Biochemist: The target is the WD repeat-containing protein 54 beta-propeller domain-containing protein from Hemiselmis andersenii.

Target sequence: MRAPGECITAVRLRANLCIASTVLGKIFIFNVDSRAIIADIQAHARACAAIAIHPLNLVIASVSEDTHWVVWNLDRVEKQEIEAIASGTVKDKMLCGVSFTGERGKDLHLAAFDSEYIFHLEGDPVPG

Starting nanobody, numbered sequentially: EVQLVESGGGLVQAGGSLRLSCVASGIDSSRHSMAWYRQPPGNERDWVATITRRGTNYADSVKGRFTVSRDNAKNTLYLQMNSLEPEDTATYYCWDYNKQIWGQGTLVTVSS

The predicted pose of the binder on its target:
């Protein structure tokens, strides 16, 4: 099973879900048991370069070459309900990496092209 | 039926202002995360601004000039565009992240 007609940039697995990002800024979510696409998210205007899955929740973060990052709540994705619960930008940085870090995944670390620095975002993007 | 309908586009002189509206029908969008995108003539769609329950965020090219707001009683998302420049010429689209639906777009033309 794969995203229709687009180059895949990242793939992540959690339980029975396969989550794939594309060069066109989309995120596809597949149920591996039913082999069905259950979500087709236009997450970013440019390539979605990386995805991270939260260590404790069905929450993902996505980053893009358009400098934008978004945190998604996928708890109800099987019911076709998706929420973008937080977003932001790193000024003038094309983002290429993301990870949930810290105790219970409360922080994000972001990486950008041509940067010697890792950007640290404090604060829980997933309340509760 | 569920739809988003944008309005408020038109021709405006550089330095001018416009307010775009995006009216949702068939759904209650008041708790949804939503965004504005734009597509300049002959180019790909670009992100402009996003509103979530955590606040608003803007593309660098529009910060300080554009403001997203909403009126939940009217089920409407707004984009206030100030200090318009020719580079802002585009078709502007409303996007509902939760329902994954686009509006039809409204054309903004900024002349010098």
């Amino acid at each position: 099973m794969r995203a229709p007609g687009e180059c895949i940039t990242a793939v992540r697995l959690r339980a029975n879900l396969c989550i794939a990002s594309t060069v066109l800024g989309k995120i596809f979510i597949f149920n591996v048991d039913s082999r069905a696409i259950i979500a087709d998210i236009q997450a970013h205007a440019r390539a979605c370069a990386a995805i991270a899955i939260h260590p404790l929740n069905l929450v993902i973060a996505s980053v893009s070459e358009d400098t934008h990052w978004v945190v998604w709540n996928l708890d109800r994705v099987e019911k076709q309900e998706i929420e973008a619960i937080a977003s932001g930008t790193v000024k003038d940085k094309m983002l290429c990496g993301v990870s949930f870090t810290g105790e219970r995944g409360k922080d994000l670390h972001l990486a950008a092209f041509d940067s010697e620095y890792i950007f640290h975002l404090e604060g829980d993007p997933v309340p509760g | 039926e569920v739809q988003l309908v944008e309005s408020g586009g038109g021709l405006v002189q550089a330095g001018g202002s416009l307010r775009l509206s995006c009216v949702a029908s068939g759904i209650d969008s008041s708790r949804h995360s939503m965004a504005w995108y734009r597509q300049p003539p002959g180019n790909e769609r670009d992100w402009v601004a996003t509103i979530t329950r955590r606040g608003t965020n803007y593309a660098d090219s529009v910060k300080g000039r554009f403001t997203v707001s909403r009126d939940n009683a009217k089920n409407t998302l707004y984009l206030q565009m100030n200090s318009l420049e020719p580079e802002d010429t585009a078709t502007y689209y409303c996007w509902d992240y939760n329902k994954q639906i686009w509006g039809q777009g409204t054309l903004v033309t900024v002349s010098s």

All structures and outcomes here are computed predictions, not experimental measurements.

What happens with leucine in place of the binder's Thr52, phenylalanine in place of Arg53 and glutamine in place of Asn98?

Structural biologist: The mutant ranks far below the start, our reference. It has no reliable pose, so its contacts are unknown. Phenylalanine cannot replace Arg53's salt bridge to target Glu83, which may contribute.

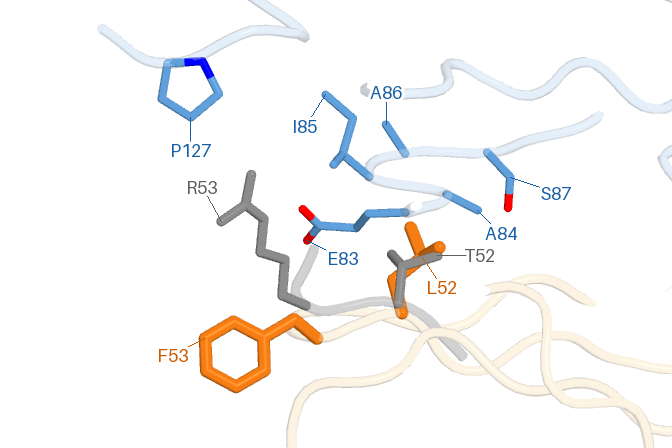
Phe53 and Leu52 overlaid on the reference pose near target Glu83 and Ile85, with old side chains gray, new ones orange and target residues blue. The close-ups each come from a single predicted structure, whose polar contacts are dashed; a bond that most other predictions lack is treated as absent in the text.

Biochemist: And lysine in place of both Arg31 and Arg54?

Structural biologist: That ranks higher and becomes the reference. Position 31 makes no steady contact either way. Lys54 keeps the hydrogen bond to target Asp124's backbone and rests against target Ala86 instead of Pro125, perhaps a better fit.

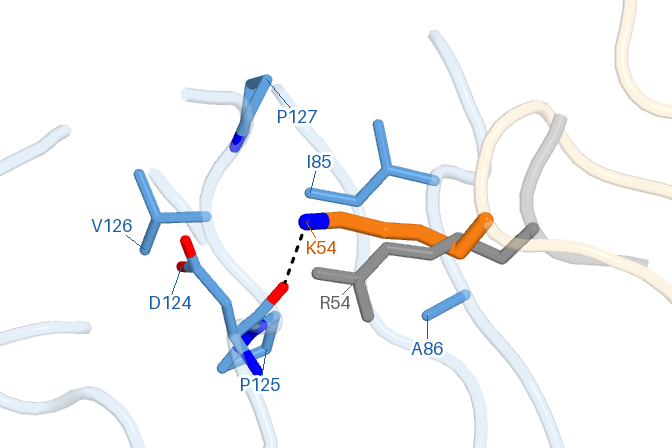
Lysine in place of Arg54, near target Ala86 and Asp124.

Biochemist: Alanine in place of Ser33, with arginine in place of Lys54?

Structural biologist: The predicted effect is negative. Lacking a hydroxyl, Ala33 still touches target Ala84 but loses the hydrogen bond to its backbone. Arg54 shifts from target Ala86 back to Pro125. Either change could be responsible.

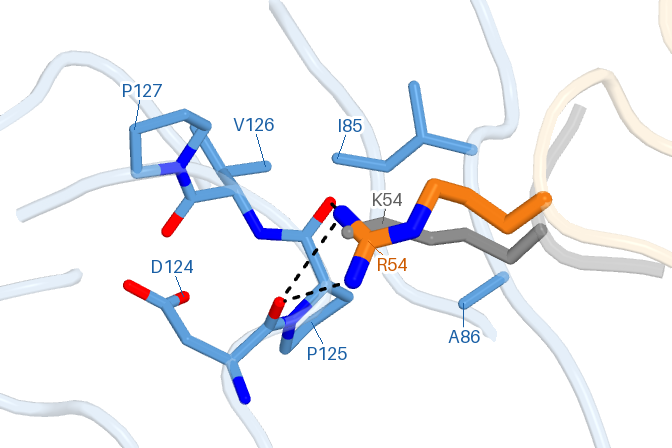
Arginine in place of Lys54, near target Asp124 and Pro125.

Biochemist: What about arginine in place of both Lys31 and Lys54, plus glutamate in place of Thr56?

Structural biologist: It ranks far worse and cannot be placed confidently. This amounts to the starting sequence with Glu56, casting suspicion on the added negative charge, although Thr56 has no steady contact to lose.

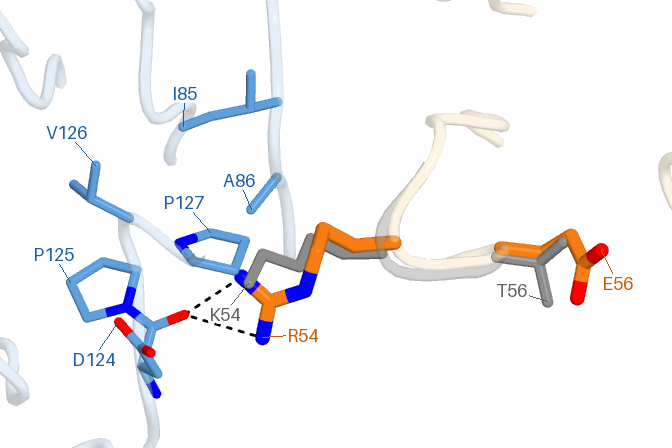
Arg54 and Glu56, with target Ala86 and Asp124.

Biochemist: In CDR3, tyrosine in place of Trp95 and methionine in place of Tyr97?

Structural biologist: This ranks far higher, and both changes carry forward. Tyr95 lies against target Gln42 as tryptophan does, but adds a hydrogen bond to its backbone. Flexible Met97 keeps the nonpolar contacts with target Trp72 and Ala84 and also reaches Val70. Both may help.

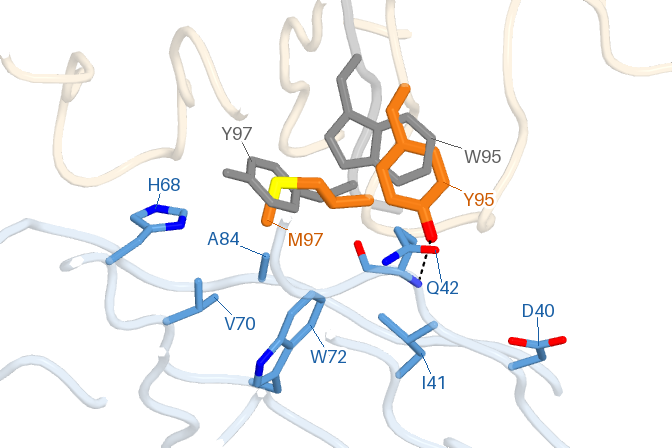
Tyr95 and Met97, with target Gln42, Val70 and Trp72.

Biochemist: Phenylalanine in place of both Thr50 and Tyr95, with isoleucine in place of Thr52?

Structural biologist: The predicted effect is strongly negative. Phe50 gains packing against target Val70 and Ser87, but positions 52 and 95 lose their hydrogen bonds to the backbone of target Ile85 and Gln42. Extra hydrophobic bulk apparently doesn't compensate.

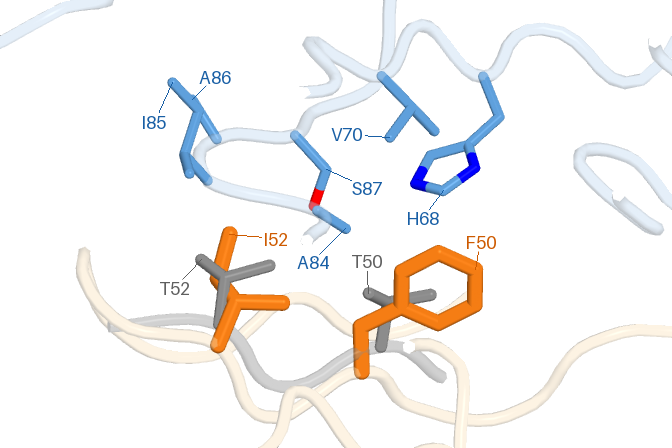
Phe50 and Ile52, with target Val70, Ala86 and Ser87.

Biochemist: Leucine in place of Ser33, histidine in place of Arg53 and glycine in place of Asn57?

Structural biologist: That ranks far lower, with no dependable pose. The original side chains make polar links to target Ala84, Glu83 and Ser87 respectively, so the mutant plausibly loses several anchors along one strand.

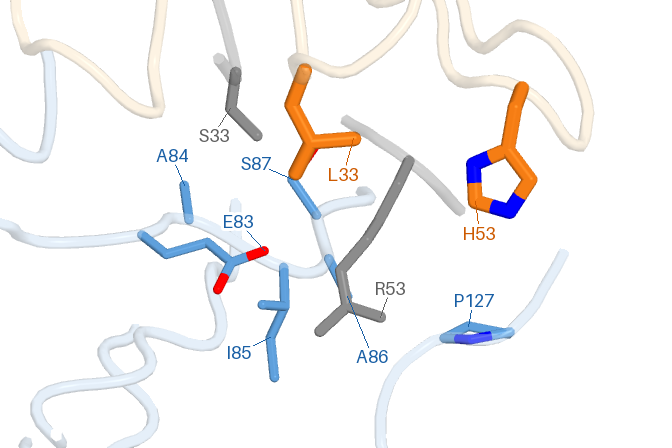
Leu33 and His53, with target Glu83 and Ala84.

Biochemist: How about histidine in place of Arg53, glutamine in place of Lys99 and phenylalanine in place of Gln100?

Structural biologist: It ranks much worse, and its placement is again uncertain. Histidine, shorter and mostly neutral, is probably a poor partner for target Glu83, though the CDR3 changes could also matter.

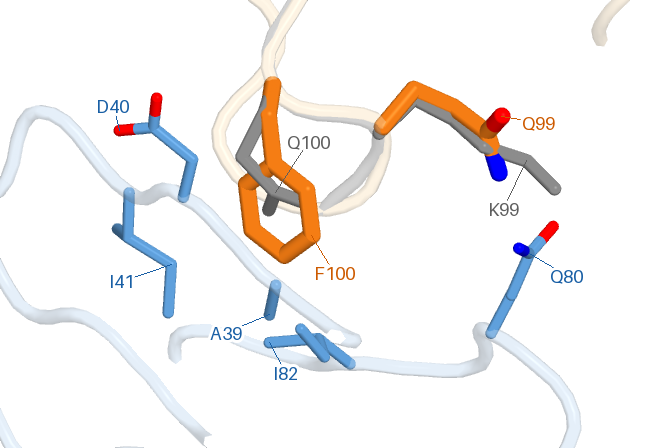
Gln99 and Phe100 overlaid on the reference pose near target Gln80 and Ile41.

Biochemist: Arginine in place of Lys54, and serine in place of Asn57?

Structural biologist: This pair ranks lower. Arg54 retains the bond to target Asp124 but loses contact with Ile85. Ser57 still bonds to target Ser87, though no longer to its backbone, and leaves Gly88. The two effects can't be separated.

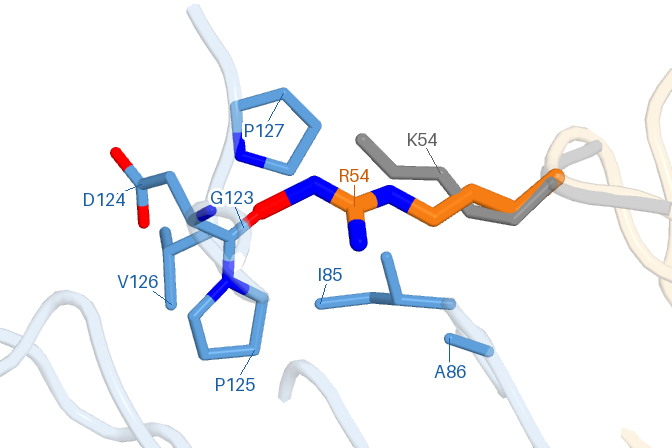
Arginine in place of Lys54, near target Ile85, Ala86 and Asp124.

Biochemist: Glycine in place of Ser33, serine in place of Asn57 and tyrosine in place of Met97?

Structural biologist: The predicted effect is positive, making this the reference. Gly33 gives up serine's bond to target Ala84, but the binder's neighboring His32 now pairs with that residue backbone to backbone, perhaps helped by glycine's flexibility. Ser57 sits against target Ser87 and Gly88, while Tyr97 covers target Trp72 and Ala84 without reaching Val70. The binder's Tyr37 also gains a bond to target Gln42's backbone.

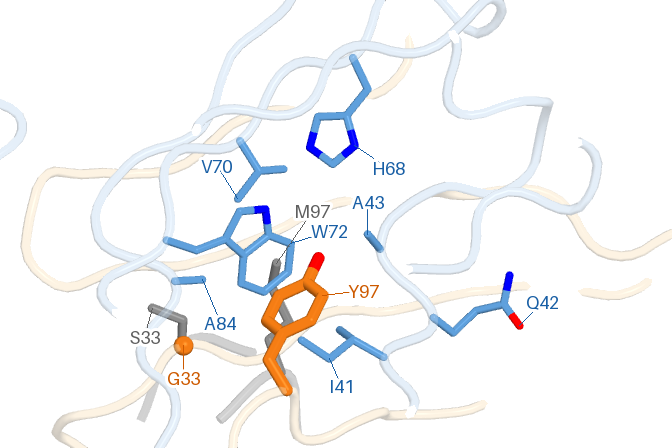
Gly33 and Tyr97, with target Trp72 and Ala84.

Biochemist: Histidine in place of Tyr95, and asparagine in place of Gln100?

Structural biologist: The mutant ranks far lower. His95 only grazes target Gln42, losing the hydrogen bond. Asn100 holds target Asp40 but not Ala39 or Ile41. Both side chains may be too short.

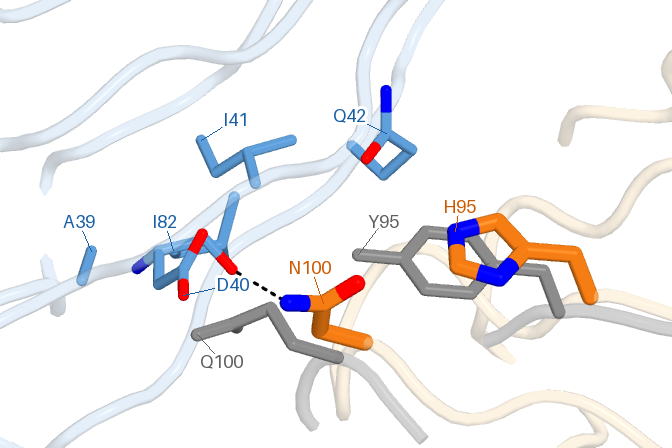
His95 and Asn100, with target Asp40, Ile41 and Gln42.

Biochemist: Lysine in place of Arg53, with phenylalanine in place of Tyr95?

Structural biologist: It ranks worse. Lys53 preserves the salt bridge but loses arginine's packing against target Glu83 and Pro127. Phe95 still touches target Gln42, yet neither it nor the binder's Tyr37 bonds to that backbone. Keeping just the charge and the ring seems insufficient.

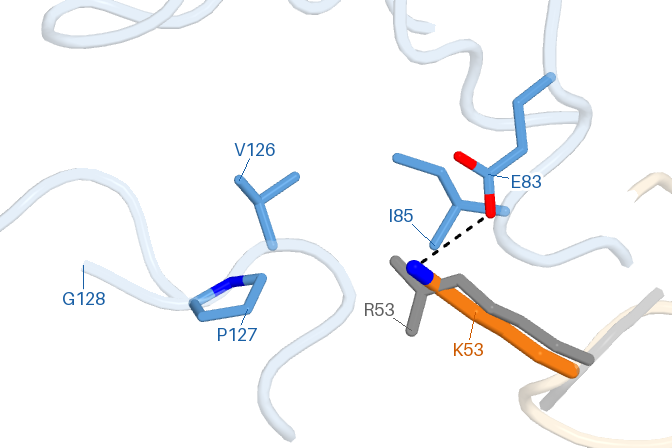
Lysine in place of Arg53, near target Glu83 and Pro127.

Biochemist: And isoleucine in place of Tyr58, again with phenylalanine in place of Tyr95?

Structural biologist: That also ranks lower. Position 58 hardly reaches target Thr89 either way, while the same two bonds to target Gln42 disappear. The missing hydroxyl at 95 is the likelier cause.

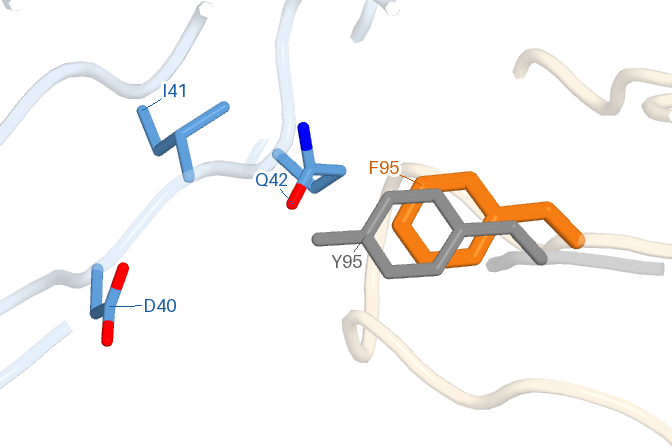
Phenylalanine in place of Tyr95, near target Gln42.

Biochemist: Valine in place of Thr52, histidine in place of Arg53 and glutamine in place of Ser57?

Structural biologist: The predicted effect is large and negative. Val52 loses the bond to target Ile85, while Gln57 stays against target Ser87 and Gly88. His53 makes no lasting contact, so the lost salt bridge is a leading suspect.

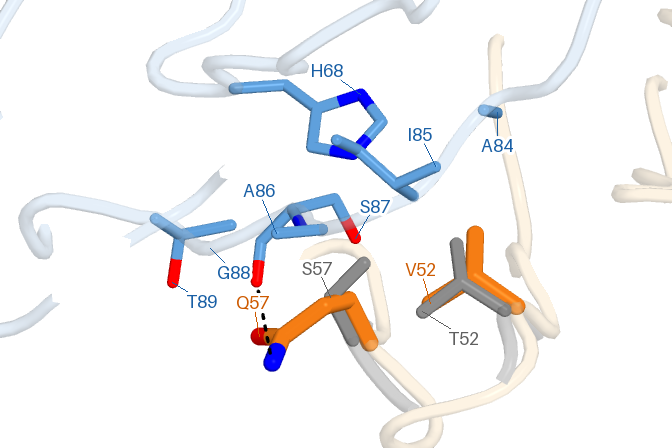
Val52 and Gln57, with target Ile85, Ser87 and Gly88.

Biochemist: Histidine in place of Lys31, and alanine in place of Arg53?

Structural biologist: This ranks far worse. Position 31 loses only a glancing contact, whereas Ala53 forfeits both the salt bridge to target Glu83 and the packing against Pro127. That again suggests a need for a long, positive side chain at 53.

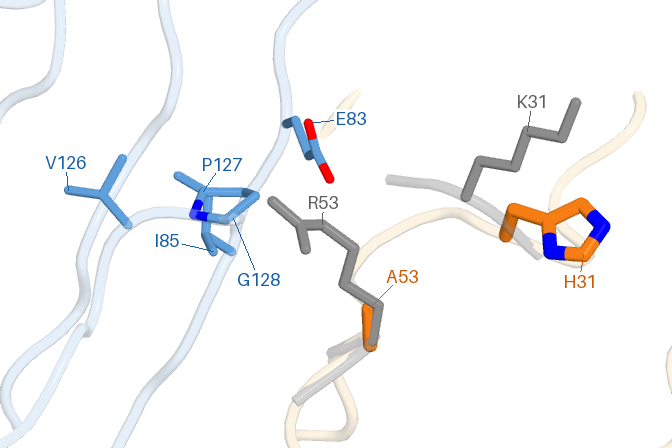
His31 and Ala53, with target Glu83 and Pro127.

Biochemist: What of arginine in place of Tyr95 and phenylalanine in place of Tyr97?

Structural biologist: Together they rank much lower. Phe97 maintains the contacts with target Trp72 and Ala84. Arg95 touches target Gln42 without bonding to its backbone, so geometry seems to matter beyond simply having a hydrogen-bond donor.

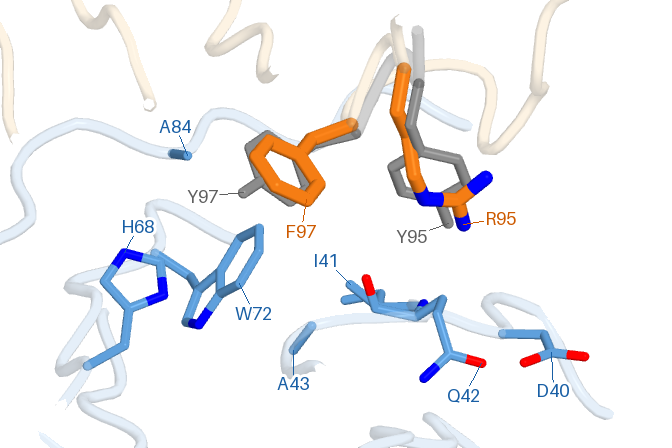
Arg95 and Phe97, with target Gln42 and Trp72.

Biochemist: Valine in place of Tyr95, with arginine in place of Asn98?

Structural biologist: The predicted effect is strongly negative. Arg98 stays on target Ile82 and adds a salt bridge to Glu81, but little Val95 loses touch with target Gln42. The new charge pair apparently cannot offset that.

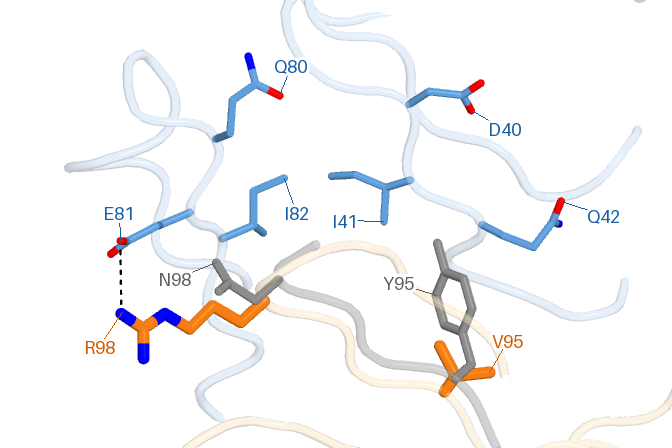
Val95 and Arg98, with target Gln42, Glu81 and Ile82.

Biochemist: Valine in place of Thr52, and phenylalanine in place of Tyr58?

Structural biologist: It ranks about the same, so the reference stays. Val52, shaped like threonine, still meets target Ala84 and Ile85 but loses Ala86 and the hydrogen bond. Position 58 remains peripheral. Both hydroxyls appear dispensable.

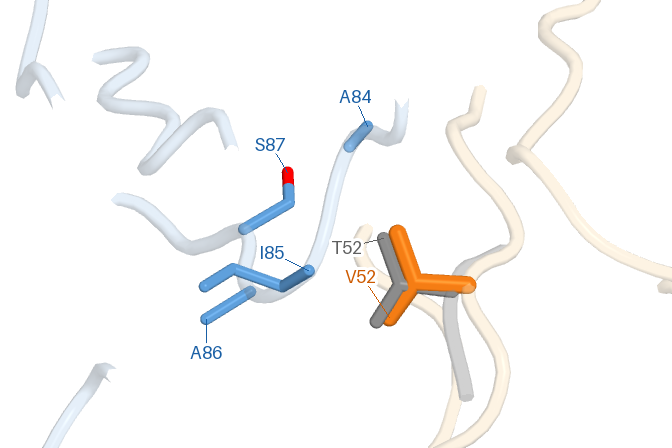
Valine in place of Thr52, near target Ala84 and Ile85.

Biochemist: Which design ranks best overall?

Structural biologist: The one that differs from the start by Lys31, Gly33, Lys54, Ser57 and Tyr95. It ranks far above the start, with a confidently predicted interface.

Its sequence: EVQLVESGGGLVQAGGSLRLSCVASGIDSSKHGMAWYRQPPGNERDWVATITRKGTSYADSVKGRFTVSRDNAKNTLYLQMNSLEPEDTATYYCYDYNKQIWGQGTLVTVSS

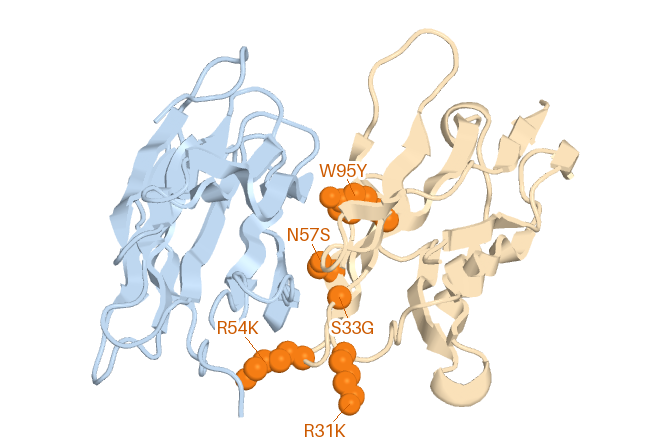
The final complex, with the target pale blue, the binder pale orange and side chains that differ from the start as orange spheres.

Biochemist: So what does this target want from a binder?

Structural biologist: The predictions favor hydrogen bonds to the backbone of two target strands, around Gln42 and Ala84, supported by packing. The best-supported binder residues are Tyr95, whose hydroxyl reaches target Gln42, and Arg53, which offers target Glu83 both charge and packing. Since changes always come in groups, these remain inferences.

The predictions also favor lysine at binder position 54 and accommodate tyrosine or methionine at 97 against target Trp72, along with small residues at 33 and 57 in combination. In the framework, Asp46 pairs with target Arg46, and Trp47 lies on target His68 and Thr89. They argue against short or neutral residues at 53, replacing Tyr95, and adding hydrophobic bulk to CDR2 at the expense of polar contacts.